# Fitting a helical minibinder to a Treponema DNA starvation/stationary phase protection protein

A binder at this site must cover hydrophobic side chains on several helices while accommodating the acidic and basic groups around them. Burying the former is generally favorable, whereas taking water from the latter is costly unless they find new partners. The target is the DNA starvation/stationary phase protection protein of an unclassified Treponema, possibly represented here by a single domain.

Target sequence: MNNIIKRLSVHTADFAVLYIKLHNYHWHVEGLDFKPVHEMIESYYDNMSDFYDAVAERILQLNEKAPSSMKEYLAITGIEEETDKSFKTADALKKILGDFEYIAKEIKVTQIEAADSNDVATDGILSGIIEYLDKEIWMLKSALK

Starting binder sequence: NPENKKRQQDLKDQANIFLAVLLWYKMKLAKDPGNKSYKDAVKKYRAEYEKRKKIYEDFVKSQ

The predicted pose of the binder on its target:
């Protein structure tokens, strides 16, 4: 149980930091394909916001406190912040793909631990997140070869 | 020739981005089949993808 809370806390931080990072790409991508990529990235950060809330609230349902400040998030996240403010669309999507792969890998570990502990609700929440991320990863890999 | 290799990669990236956009709108449409905005986007970005793919293929053939 305590390791699941620790891992869920990292996932909360990852989604929160990625939410901000995706806004940087959303605003600063450049190219003829700006508008549709701008809208794709908006959908991405809307989903990160939903996942962020779902994971944080699961920690509360397990009778623990969730990390809830930017300082806490930056201390534990595995997401590297973006320091550039100008991107070709292909480069931005490749960086997003890398972050999605990182998060999906980490959540799969937590999902297995939840399943092994008979934590059905955590397993279900994380399985839904994995389904979304695996589908987006597949699409991005297929297109960005 | 490094210049042709970079040009080829740039054209491939341009086509690939419109493919990513097209596939993304097809997924949105599958979840909301009556959505006119998504239908219009699929049609538009299929045309963009095919245009950019042909530019890329023509460049490759010219090498």

The binder has 63 residues and meets the target mainly through its first helix. Each step makes a mutation in the binder and compares it with the parent sequence, the best design up to that point. Every structure and every effect on binding described here is computed, not measured.

## Step 1: W24Y

W24, in the binder's first helix, rests against target M40 and S43. With tyrosine in its place, the design is less likely to bind, by the model, and is set aside. The variant cannot be placed reliably on the target. The smaller ring may cover this surface less well than the indole.

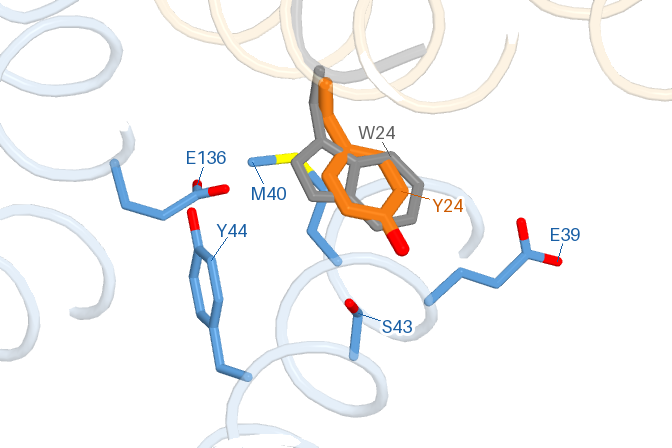
W24Y laid onto the parent's pose near target E39, M40 and S43, with the old side chain gray, the new one orange and target residues blue. In every panel, a dashed line is a polar contact in that particular model; a bond that most other predictions lack is treated as absent in the text.

## Step 2: Y25F

This mutation removes the hydroxyl from first-helix Y25, which hydrogen-bonds to target E39. Computed binding goes down, so tyrosine stays. No dependable binding arrangement emerges. Since the ring is retained, the lost hydrogen bond is the likely cause.

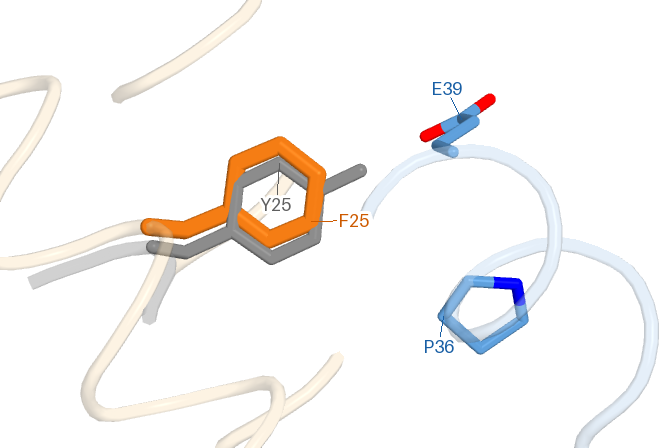
Y25F beside target P36 and E39.

## Step 3: N16L

Binder N16, also in the first helix, touches target A143 and hydrogen-bonds to the backbone of A143 and K145, at the end of the target chain. Leucine is predicted to be deleterious and is not kept. The complex becomes uncertain, probably because a hydrocarbon of similar size cannot satisfy those backbone groups.

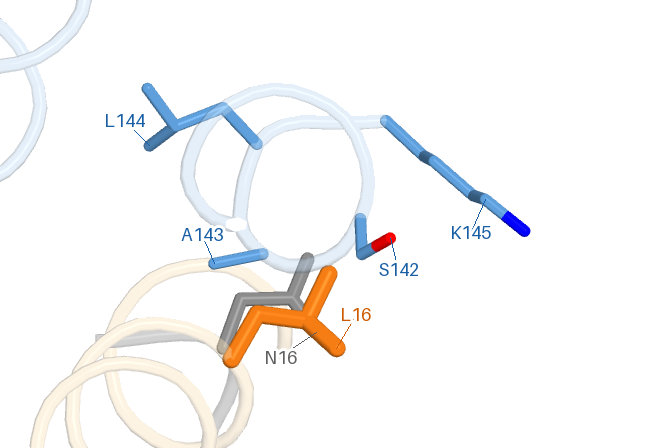
N16L with target S142, A143, L144 and K145.

## Step 4: S37R

S37 lies in the binder's second helix and has no lasting contact with the target. The arginine variant comes out ahead in the prediction and becomes the parent sequence. R37 forms a salt bridge with target E39, against which binder W24 and Y25 now also rest. A long, positive side chain plausibly suits this acidic neighborhood, although the bridge itself need not be the source of the gain.

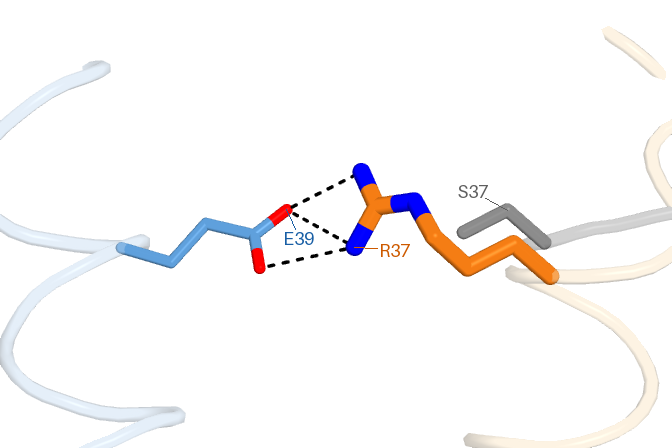
S37R and target E39.

## Step 5: Y38F

Neighboring binder Y38 has no persistent target contact. Removing its hydroxyl is predicted to be neutral, and the parent sequence stands. F38 likewise stays out of the interface. Binder I17 gains contact with target L93, while W24 and Y25 no longer nestle against target E39, with no evident net effect.

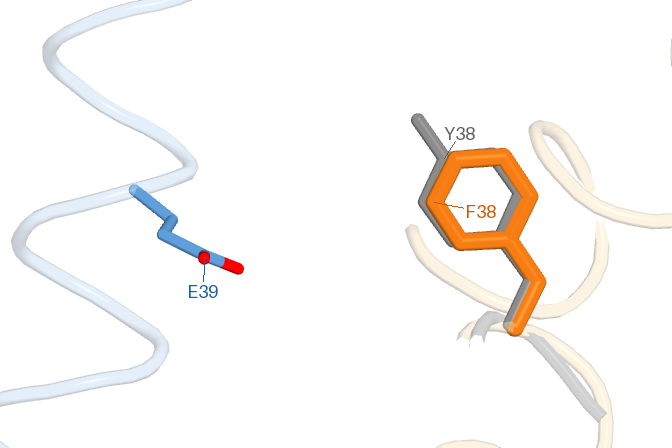
Y38F with target E39.

## Step 6: Y25W

Binder Y25 now both hydrogen-bonds to target E39 and lies against it. The tryptophan variant is expected to be a much weaker binder and is dropped. Its position on the target is unresolved. An indole can donate a hydrogen bond, but from a different place on a bulkier ring, so this result and Y25F together suggest a need for tyrosine's precisely positioned hydroxyl.

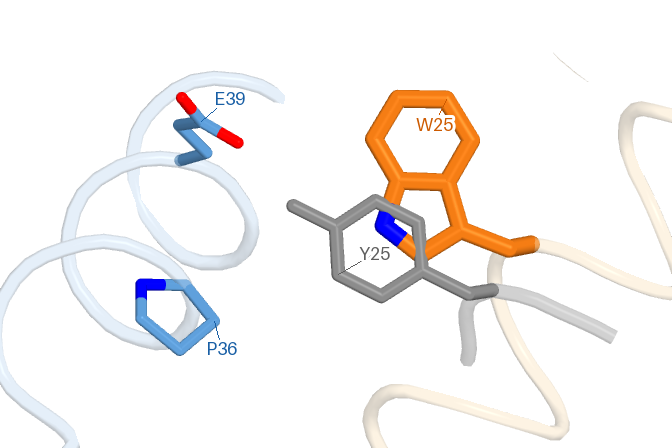
Y25W near target P36 and E39.

## Step 7: F18W

F18, in the binder's first helix, leans on target D33. Computed binding goes up with tryptophan, and the mutation joins S37R in the parent sequence. W18 reaches target L32 and P36 as well as D33. The broader ring probably helps by covering more of this loop and the start of the adjoining helix.

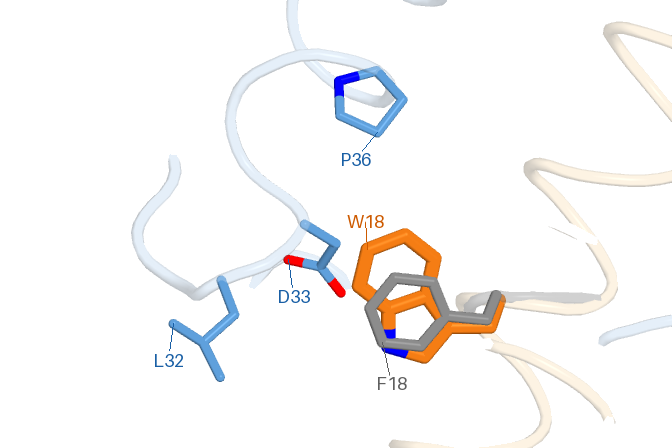
F18W with target L32, D33 and P36.

## Step 8: V21T

First-helix V21 sits against target P36 and M40. Threonine, which exchanges a methyl for a hydroxyl, comes out far behind in the prediction and is discarded. The model finds no convincing way to dock it. Shape is almost unchanged, so the likely penalty is a polar group on a nonpolar patch.

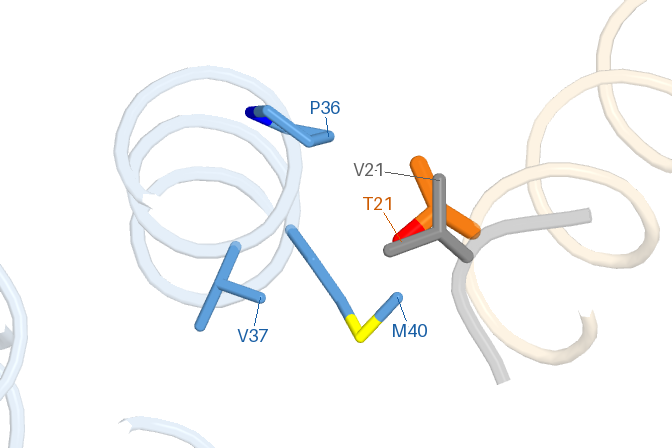
V21T facing target P36, V37 and M40.

## Step 9: I17V

I17, in the same binder helix, contacts target D33, T89 and A90. Shortened to valine, it gives a design that is far more likely to bind, by the model, and that becomes the parent sequence. V17 keeps those partners and adds target L93. Binder D10 gains a salt bridge to target K88, although binder D13 approaches the like-charged target D91. The smaller side chain may let the helix seat more snugly.

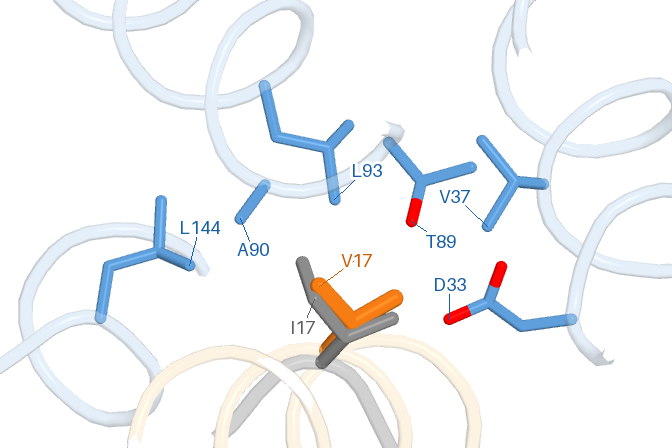
I17V among target D33, V37, T89, A90, L93 and L144.

## Step 10: N16Q

In the current parent, binder N16 touches target A143 and L144 and hydrogen-bonds to the K145 backbone. Lengthening it to glutamine leaves computed binding about the same, so asparagine is retained. Q16 preserves these contacts and also bonds to the target's L144 backbone, while binder W24 reaches target M139. Unlike leucine, either amide appears able to satisfy the chain end.

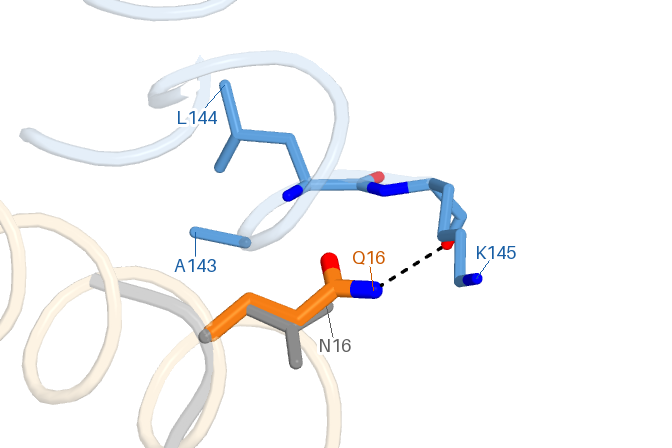
N16Q beside target A143, L144 and K145.

## Step 11: R37K

Lysine replaces binder R37, the salt-bridge partner of target E39. The two designs come out level in the prediction, and arginine stays. K37 has no stable target contact, and binder W24 and Y25 lose their close fit against E39, with W24 gaining target M139. The bridge therefore seems dispensable. Positive charge near the acid may suffice, but the contacts do not establish this.

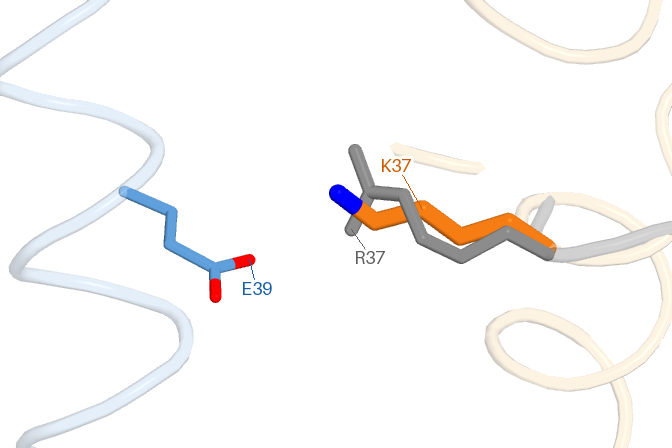
R37K with target E39.

## Step 12: Y45M

Y45, in the binder's second helix, covers target P36. Methionine is predicted to be neutral and is not adopted. M45 still meets P36, and binder V21 gains contact with target V37. A nonpolar surface seems sufficient here, with or without a ring.

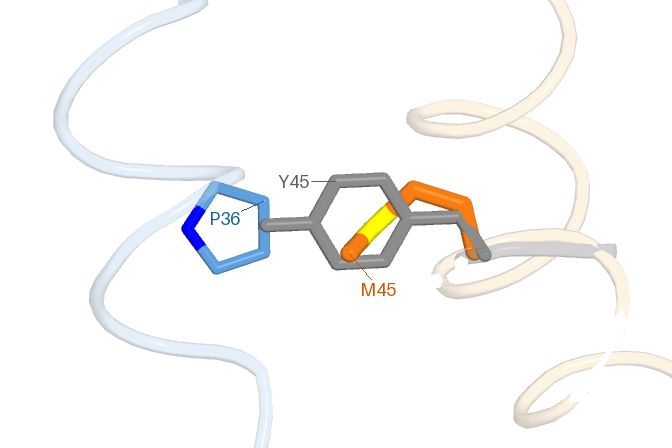
Y45M beside target P36.

## Step 13: A20L

First-helix A20 only grazes target M40, L93 and A143. With leucine, the design is expected to be a weaker binder, so alanine remains. L20 presses against those residues and target M139 and L140. Binder W24 gains M139, while it and Y25 lose their close fit to target E39. Similar shifts were tolerated in step 11, so crowding by leucine is the more plausible cause, despite its added contacts.

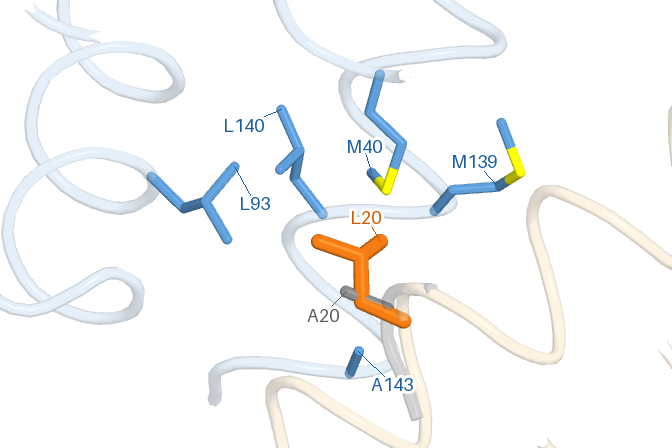
A20L among target M40, L93, M139, L140 and A143.

## Step 14: W24R

Binder W24 now spans target E39, M40 and S43. Arginine is predicted to be strongly deleterious and is rejected. No trustworthy complex results, even with acidic target residues nearby. Taken with W24Y, this suggests that the position needs a broad, largely nonpolar ring, for which charge is no substitute.

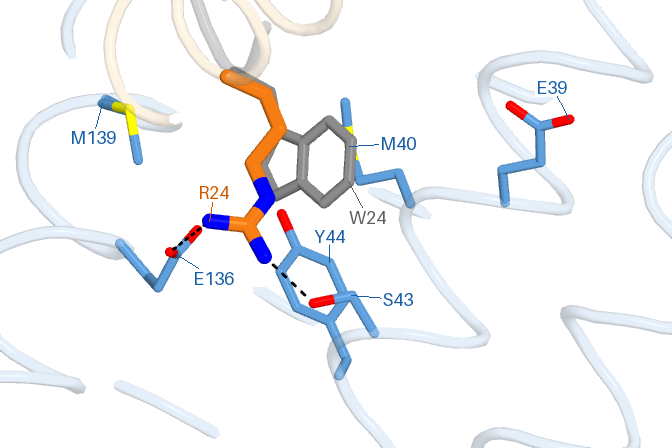
W24R near target E39, M40, S43, Y44, E136 and M139.

## Step 15: V21P

Proline replaces binder V21 over target P36 and M40. Computed binding goes down sharply, and valine is kept. The binder has no well-defined placement. Proline is nonpolar, unlike threonine, but lacks a backbone NH and probably distorts the helix that presents this contact.

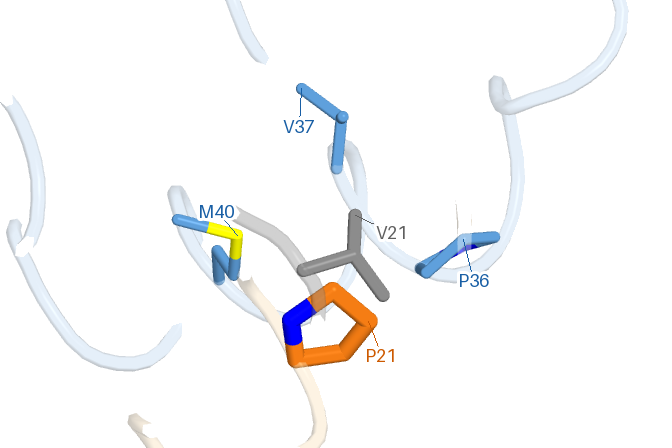
V21P with target P36, V37 and M40.

## Step 16: L23P

First-helix L23 makes only glancing contact with target M139, S142 and A143. The proline variant is much less likely to bind, by the model, and is not carried forward. P23 touches M139, and binder N16 gains a hydrogen bond to the target's A143 backbone. However, binder V17 loses target L93 and binder Y25 fits less closely against target E39. These scattered changes are consistent with a disturbed helix.

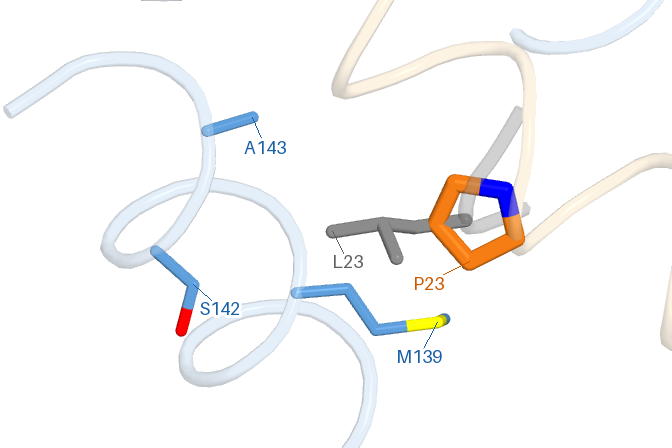
L23P beside target M139, S142 and A143.

## Step 17: N16Y

Tyrosine replaces binder N16, which contacts target A143 and L144 and bonds to the K145 backbone. The variant comes out behind in the prediction, leaving the parent sequence unchanged. Y16 lies against target A143 and K145 but forms no backbone hydrogen bond. Across the residues tried here, an amide appears to matter more than hydrophobic bulk.

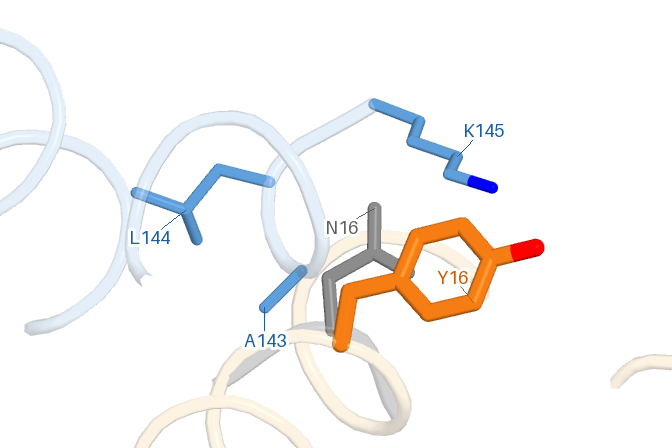
N16Y with target A143, L144 and K145.

## Step 18: V17E

Binder V17 is surrounded by target D33, T89, A90 and L93. Glutamate is expected to make a far weaker binder and is not retained. The model cannot settle on a bound arrangement. Burying a carboxylate beside the target's D33 probably incurs both desolvation and repulsion, in a space where even isoleucine seems too large.

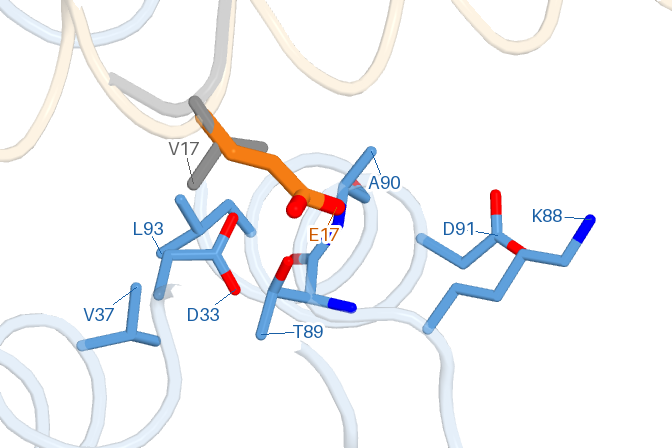
V17E laid onto the parent's pose near target D33, T89, A90, D91 and L93.

## The resulting design

The best design is I17V/F18W/S37R, which comes out far ahead of the starting sequence in the prediction and has a confidently modelled interface.

Final binder sequence: NPENKKRQQDLKDQANVWLAVLLWYKMKLAKDPGNKRYKDAVKKYRAEYEKRKKIYEDFVKSQ

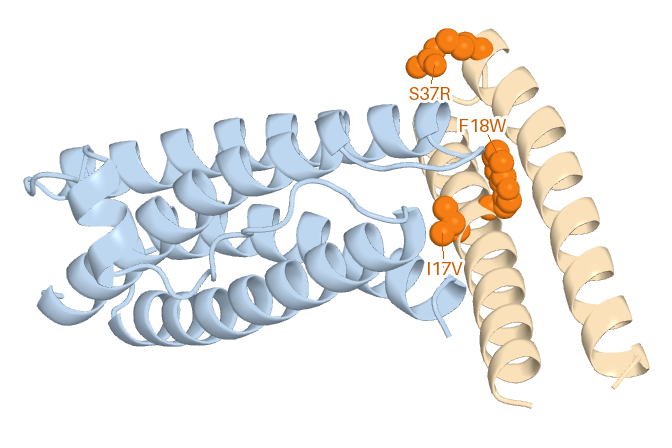
The final complex, with the target pale blue, the binder pale orange and the side chains that differ from the start as orange spheres.

## What the target wants from a binder

The predictions favor an intact first helix with small nonpolar side chains at the center of the interface: V17 toward target A90 and L93, A20 toward M40 and A143, and V21 toward P36 and M40. Large rings suit the flanks, with binder W18 over target L32 and D33, and binder W24 over target E39, M40 and S43.

The favored polar groups are a tyrosine hydroxyl at binder position 25 for target E39, and an asparagine or glutamine amide at position 16 for the target's terminal backbone. Arginine or lysine serves at binder position 37, while positions 38 and 45 tolerate the substitutions tried.

The predictions disfavor extra bulk at binder positions 17 and 20, polar or charged groups at 17 and 21, replacement of the indole at 24 by tyrosine or arginine, loss of the hydroxyl at 25 or the amide at 16, and proline within the binding helix.